A tryptophan on a β-strand, with lysine and arginine side chains nearby, marked the site that a nanobody (VHH) was modelled to occupy on a bacterial mRNA interferase. All structures here were computed, and every reported effect rests on a model's scoring of the predicted interface rather than on measurement.

Target sequence: MKSADIYWVNLDPTIGDEIKKKRPVVILNEGHQKHLKLAIVVPITSWRSKLEENPFFVTLEPSQANRLTKKSLIDCFQVRAVSHHRFLEKLGQITEKQMDLIKKSLSLILDIDPEDCE

Starting nanobody: QVQLQESGGGLEQPGGSLRLSCATSGVISSKNSMGWYRQAPGKQRELVATFFSSGDTNYADFVEGRFTISRDNAKNTVYLQMNGLRPEDTAVYYCHAFMPSPDPDDGDDYWGQGTQVTVSS

The predicted pose of the binder on its target:
Amino acid sequence: MKSADIYWVNLDPTIGDEIKKKRPVVILNEGHQKHLKLAIVVPITSWRSKLEENPFFVTLEPSQANRLTKKSLIDCFQVRAVSHHRFLEKLGQITEKQMDLIKKSLSLILDIDPEDCE
Amino acid sequence: QVQLQESGGGLEQPGGSLRLSCATSGVISSKNSMGWYRQAPGKQRELVATFFSSGDTNYADFVEGRFTISRDNAKNTVYLQMNGLRPEDTAVYYCHAFMPSPDPDDGDDYWGQGTQVTVSS
Repeated sequence: MKSADIYWVNLDPTIGDEIKKKRPVVILNEGHQKHLKLAIVVPITSWRSKLEENPFFVTLEPSQANRLTKKSLIDCFQVRAVSHHRFLEKLGQITEKQMDLIKKSLSLILDIDPEDCE
Repeated sequence: QVQLQESGGGLEQPGGSLRLSCATSGVISSKNSMGWYRQAPGKQRELVATFFSSGDTNYADFVEGRFTISRDNAKNTVYLQMNGLRPEDTAVYYCHAFMPSPDPDDGDDYWGQGTQVTVSS
């Protein structure tokens, strides 16, 4: 498991509006310490046209690399840590450009000015 | 029709060994992840080990290097070699397979009926 990988994960159990079910996620960071079996992830959900211009979502087209079969959305607002025990199967990978879009969305969500990180 | 058939459970002494087998039929292939879960009385079902379609493996922390998951693609069978057995390993062990959905909304779990492993105290 590494950064930019897409894995199927079991997100259950959850509460309220937390994203749930077994679904693909993008791995953002798999931890830098070998003894921690955690990953920081953002989930993938079905595409909806009214969300396409929402800056908290990143659109994914199906590709050979990501192995998605339908146009999809990365829901960056639902970023979370997950245990490696939740991982069910590898699906594919996203591109470096797509990772940059996710990071931009997360900066907006977390109220981080990119200039403050320079 | 998907079927998962476990075998190899039984009674063992502490420090002993068992080898669990799970034969699959139907649409489950080497392109699907398979794994083992266990459930002790009064506890929730928990992951033991996963064999991903990539050939990578994942183990629960309590395994502590004592168990090894493996797969024989020719026989369409997954194994769990259990060494250094402890009384706390007593549980029903379930074979599991995951089939991804074409949609990013959900996938399908397939479970065997389970095989009892009992380690005497």

Numbering runs sequentially along each chain, not by an antibody scheme. Every substitution was made in the binder, on the best design so far, called the incumbent.

## Variant 1: CDR2 and CDR3

Tyr59Thr with Asp105Asn scored far below the starting design and gave no reliable model of the complex. Binder Tyr59 had only grazed target Lys37 and His85, whereas Asp105 had formed a salt bridge with target Arg23 and a hydrogen bond with target Ser46. Losing that charge was a plausible cause, though the pair could not be separated.

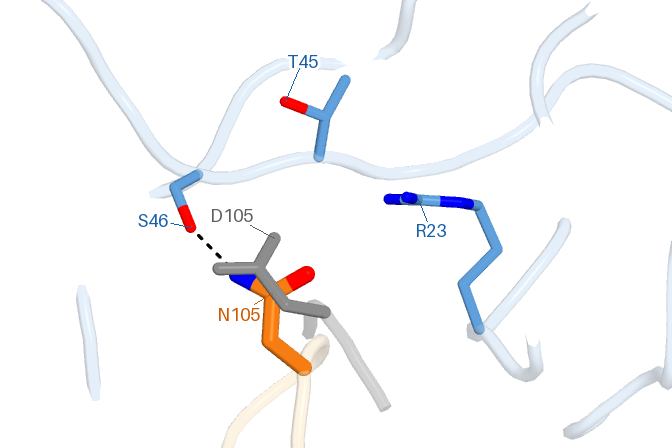
Asp105Asn is shown near target Arg23, Thr45 and Ser46, with the old side chain gray, the new one orange and target residues blue. Here and below, any dashes link polar atoms that lie close in one sampled model; some don't hold up in repeat predictions, and the text doesn't count them.

## Variant 2: position 32

Asn32Ser, in CDR1, improved predicted binding and became the incumbent. Either side chain merely brushed target Glu89, so direct contact did not explain the gain. The smaller residue may have let the binder settle differently: its Lys31 now lay against target Arg67 and its Tyr59 backbone hydrogen-bonded to target His85, although its Phe98 left target Glu89.

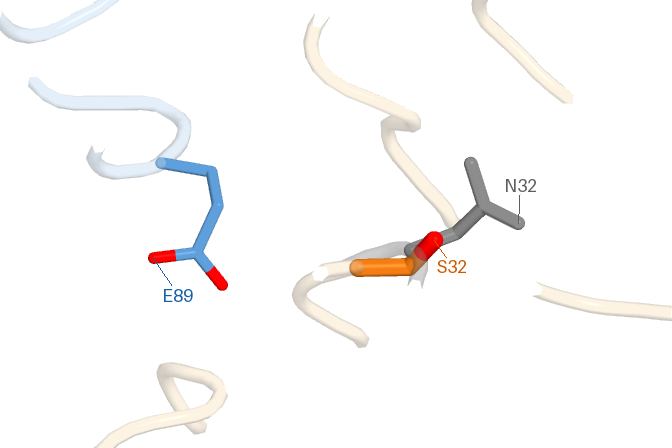
Asn32Ser is shown beside target Glu89.

## Variant 3: position 100

Pro100Ile, in CDR3, was predicted to bind far worse. The proline had rested on target Trp8 and Glu89. Isoleucine instead met target Arg67, Leu68 and Leu91 and made backbone hydrogen bonds with target Thr69, while binder Ser101 lost its backbone bond to target Trp8. The branched side chain apparently displaced the loop, and its new contacts did not compensate.

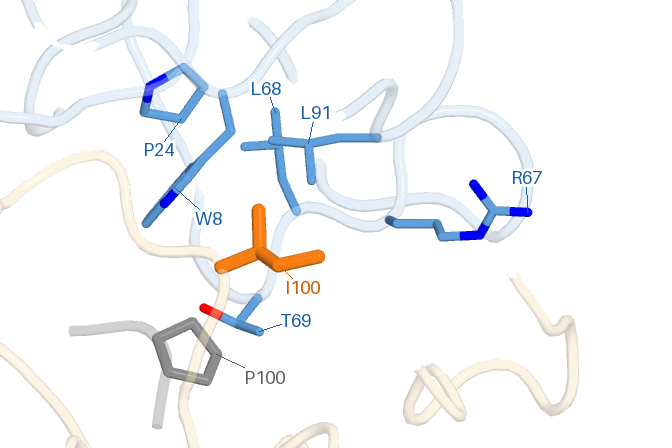
Pro100Ile is shown with target Trp8, Arg67, Leu68, Thr69 and Leu91, the old binder overlaid on the new pose.

## Variant 4: two CDR3 prolines

Pro100Ala with Pro102Ser left predicted binding essentially unchanged, and the incumbent stayed. Binder Ala100 kept target Glu89 but lost Trp8. Binder Ser102 gave up packing on target Leu68, retained the backbone pairing with Thr69 and hydrogen-bonded to the Arg67 backbone. Small residues seemed acceptable here, though opposing effects could have cancelled.

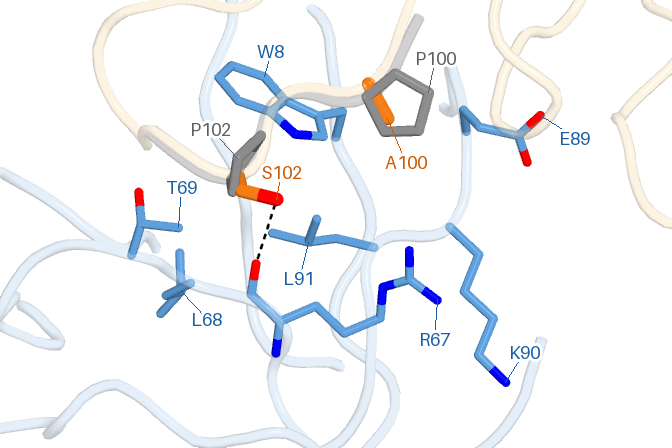
Pro100Ala and Pro102Ser are shown with target Trp8, Arg67, Leu68, Thr69 and Glu89.

## Variant 5: position 33

Ser33Val, in CDR1, was expected to reduce affinity sharply. The serine had hydrogen-bonded to the backbone of target Leu88 and used its own backbone to bond to target Glu89. Valine has no hydroxyl and adds bulk, which may explain why the model could no longer place the binder with confidence.

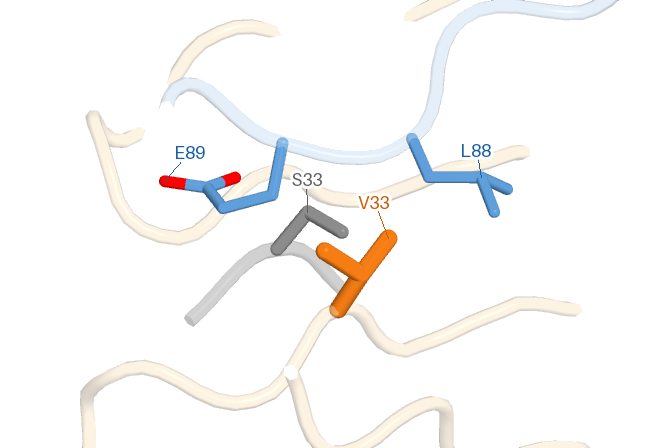
Ser33Val is shown with target Leu88 and Glu89.

## Variant 6: positions 56 and 102

Asp56Ser with Pro102Leu scored far below the incumbent, with no dependable pose. Binder Asp56, in CDR2, had no consistent target contact, while Pro102 had sat against target Leu68 and Thr69. Leucine may have crowded the backbone pairing with Thr69, but an indirect effect of Asp56Ser remained possible.

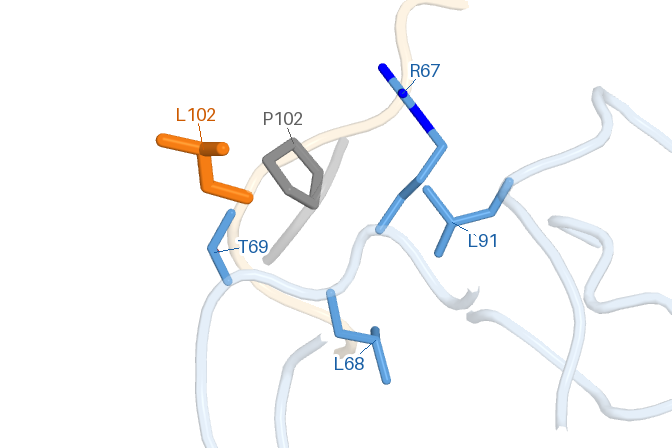
Pro102Leu is shown with target Arg67, Leu68, Thr69 and Leu91.

## Variant 7: positions 98 and 109

Phe98Tyr with Asp109Tyr, both in CDR3, was computed to be highly unfavorable and left the docking uncertain. Binder Phe98 had packed against target Trp8 and Leu88, and Asp109 had formed a salt bridge with target Lys22. The pair put a hydroxyl into a hydrophobic contact and removed a complementary charge; either could have been costly.

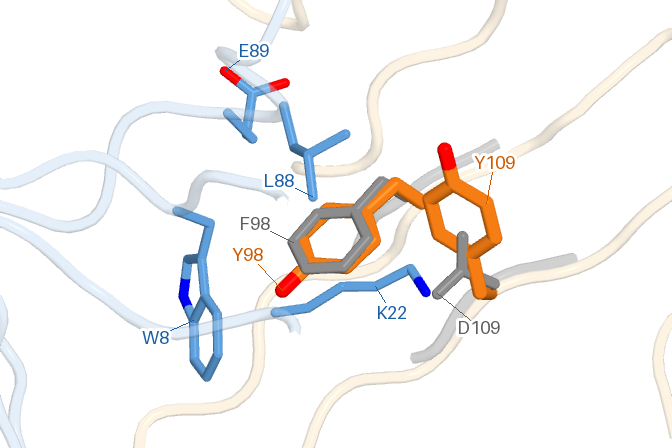
Phe98Tyr and Asp109Tyr are shown with target Trp8, Lys22, Leu88 and Glu89.

## Variant 8: positions 56 and 100

Asp56Ser with Pro100Asp greatly reduced predicted binding, and no convincing complex emerged. In the proline's place, a carboxylate would have faced the ring of target Trp8 and the like charge of target Glu89. That mismatch was a reasonable suspect, although Asp56Ser was again not isolated.

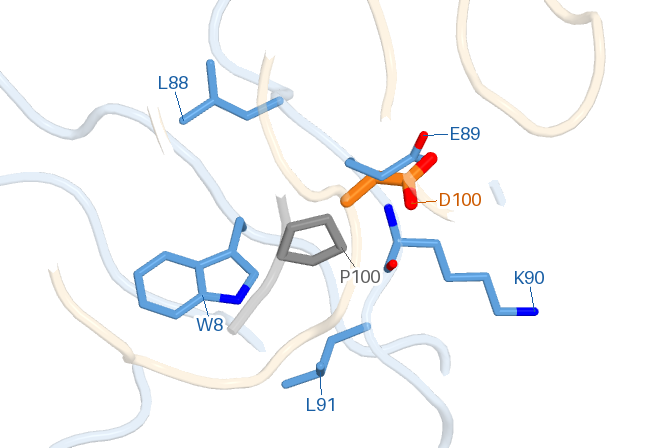
Pro100Asp is shown with target Trp8, Leu88 and Glu89, the variant overlaid on the earlier design's pose.

## Variant 9: position 102

Pro102Val was predicted to bind much worse. Valine kept a hydrogen bond from its backbone to target Thr69 but lost the backbone-to-backbone pairing and the packing on target Leu68 and Thr69. Binder Lys31, Tyr59 and Ser101 also lost contacts. With serine tolerated earlier, this suggested little room for a branched side chain.

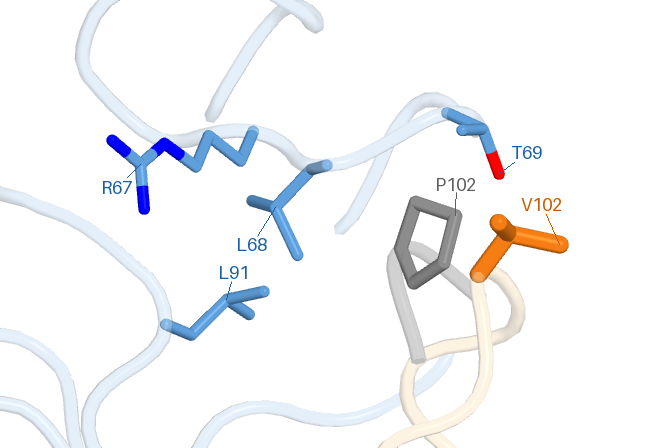
Pro102Val is shown with target Arg67, Leu68, Thr69 and Leu91.

## Variant 10: position 104

Pro104Ala, in CDR3, scored below the incumbent. The proline ring had nestled against target Pro24, Leu68 and Lys70, whereas alanine only skimmed target Trp8 and Lys70. Proline probably supplied both a fitting nonpolar surface and a restraint on the loop.

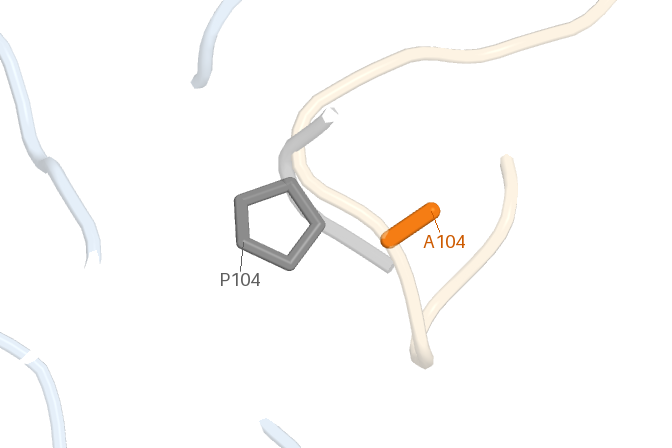
Pro104Ala is shown with the old binder overlaid on the new pose and no target residue near enough to draw.

## Variant 11: position 109

Asp109His was expected to reduce affinity severely and yielded no trustworthy pose. Histidine cannot replace aspartate's negative charge opposite target Lys22. Made alone, this substitution pointed to that salt bridge as important.

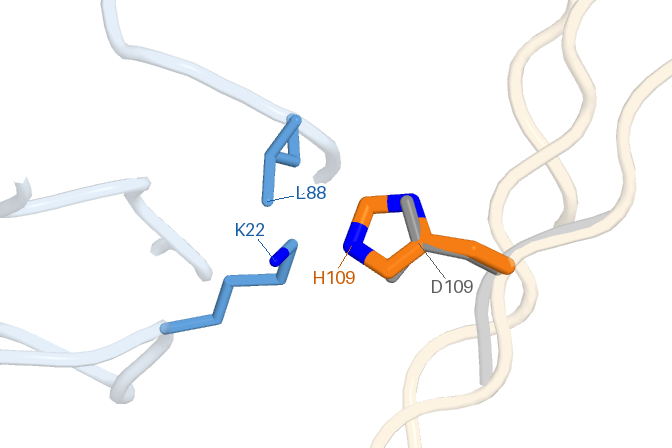
Asp109His is shown with target Lys22 and Leu88.

## Variant 12: position 98

Phe98Leu scored far below the incumbent, and the binder's placement became unreliable. Leucine preserved hydrophobicity but not the flat ring that had lain against target Trp8 and Leu88. Shape therefore seemed to matter as well as nonpolar character.

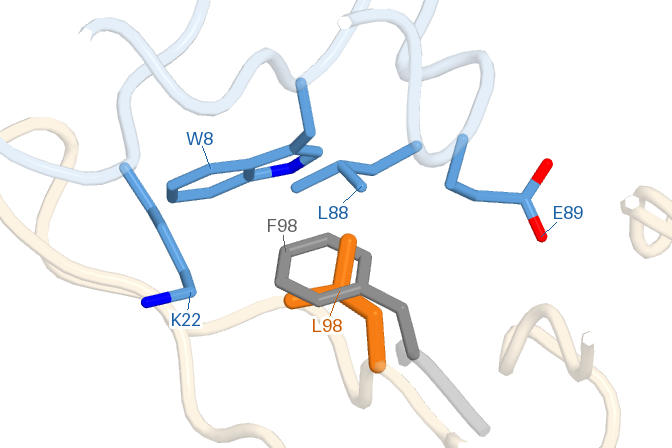
Phe98Leu is shown with target Trp8, Lys22, Leu88 and Glu89.

## Variant 13: positions 52 and 107

Phe52Leu with Gly107Leu was computed to be strongly unfavorable, with no well-defined complex. Binder Phe52, in CDR2, had covered target Tyr7, Phe87, Leu88 and Glu89, while Gly107, in CDR3, had lain at the edge of target Trp8. Lost aromatic packing, a crowded loop or both could have been responsible.

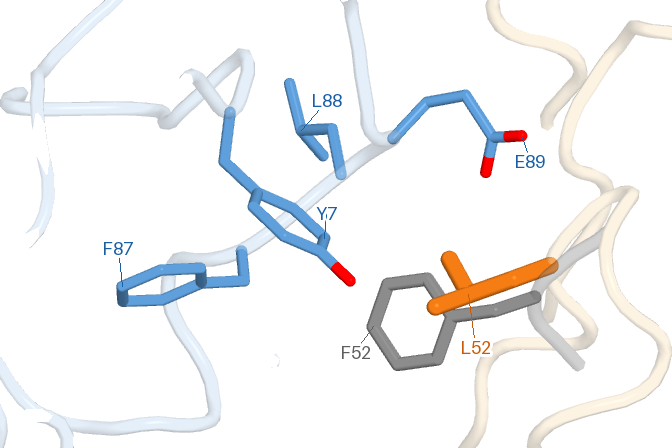
Phe52Leu is shown with target Tyr7, Phe87, Leu88 and Glu89.

## Variant 14: positions 103 and 104

Asp103Ser with Pro104Phe reduced predicted binding. Binder Phe104 reached further than proline, adding target Ile44, Thr45, Ser46 and Ser72 to Pro24 and Leu68. However, Ser103 could not keep the salt bridge with target Lys70, and binder Asp105 lost its own with target Arg23. Broader packing apparently did not repay the lost charge pairs.

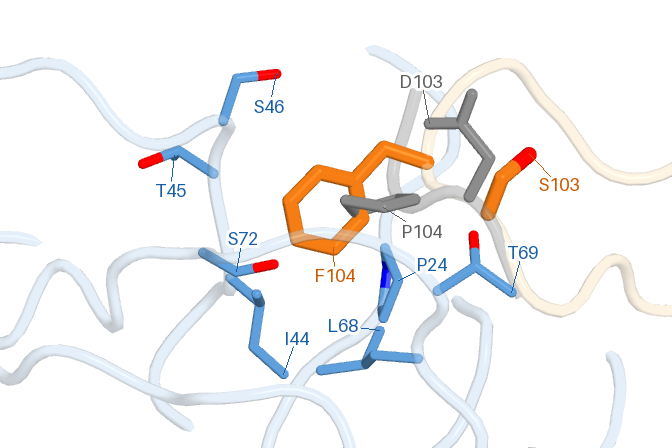
Asp103Ser and Pro104Phe are shown with target Pro24, Ile44, Thr45, Ser46, Leu68, Thr69 and Ser72.

## Variant 15: positions 31 and 106

Lys31Arg with Asp106Tyr was predicted to bind better, and both substitutions were carried forward. Like lysine, binder Arg31 lay against target Arg67 despite their shared charge, and Tyr106, like aspartate, made only glancing contact with target Trp8. Arginines can stack on one another, but the contacts neither explained the gain nor assigned it to either substitution.

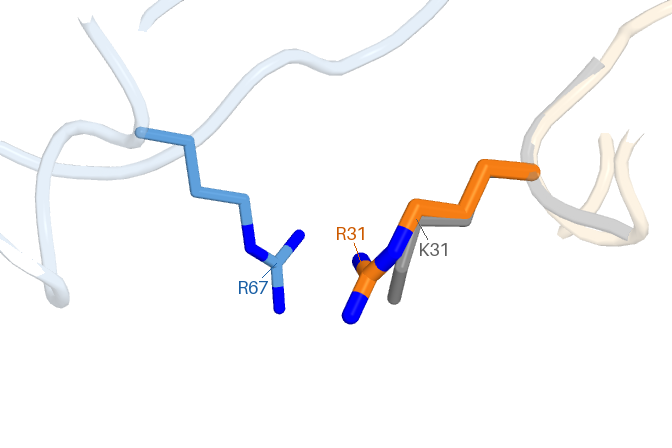
Lys31Arg is shown beside target Arg67.

## Variant 16: position 102

Pro102Gly was expected to enhance affinity and replaced the incumbent. Glycine gave up packing on target Thr69 but kept the backbone pairing and gained further hydrogen bonding to it. Binder Asp103 now also bonded to Thr69 through its backbone, and binder Pro104 traded target Leu68 for Ile44 and Thr45. A flexible residue without a side chain probably let the loop fit more closely, consistent with the poor results for valine and leucine.

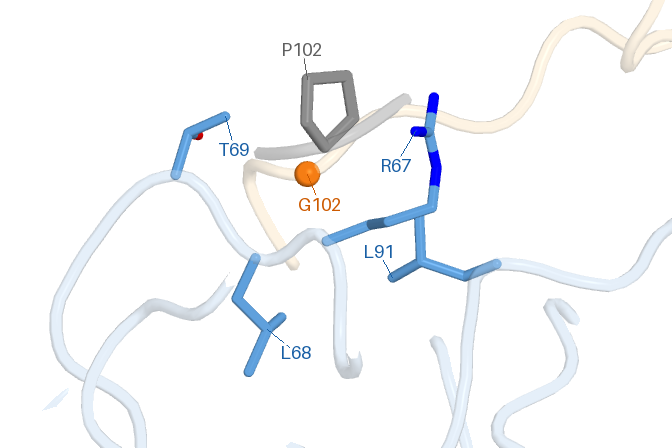
Pro102Gly is shown with target Arg67, Leu68, Thr69 and Leu91.

## The resulting design

The best design carried Lys31Arg, Asn32Ser, Pro102Gly and Asp106Tyr. It scored far above the start, with a confidently predicted interface.

Final nanobody: QVQLQESGGGLEQPGGSLRLSCATSGVISSRSSMGWYRQAPGKQRELVATFFSSGDTNYADFVEGRFTISRDNAKNTVYLQMNGLRPEDTAVYYCHAFMPSGDPDYGDDYWGQGTQVTVSS

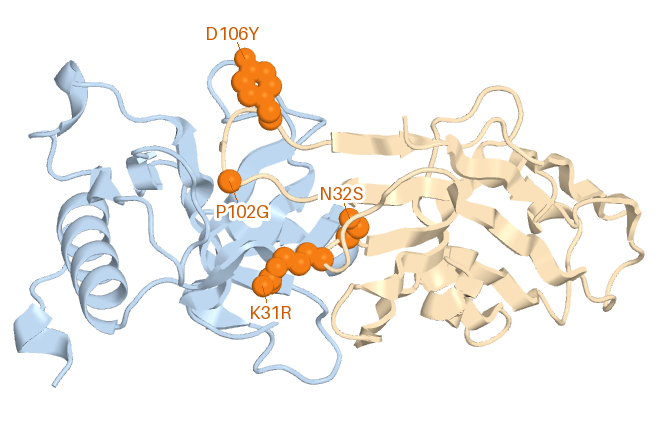
The whole final complex is shown with the target pale blue, the binder pale orange and side chains that differ from the start as orange spheres.

## What the predictions favored

The predictions favored phenylalanine at binder position 98 against target Trp8 and Leu88, Ser33 bonded to the target Leu88 backbone, and Asp109 opposite target Lys22. With weaker evidence, from paired substitutions only, they supported keeping binder Phe52 over target Tyr7 and Phe87, Asp103 by target Lys70, and Asp105 by target Arg23.

In CDR3, they favored a compact residue at 100, glycine at 102 for backbone bonding to target Thr69, and proline at 104 against target Pro24. At the binder's periphery, Ser32 and the Arg31–Tyr106 pair were preferred, for less clear reasons. The changes to avoid were branched hydrophobic residues at binder positions 33, 100 and 102, loss of the interface's aromatic rings, and removal of the acids facing the target's basic side chains.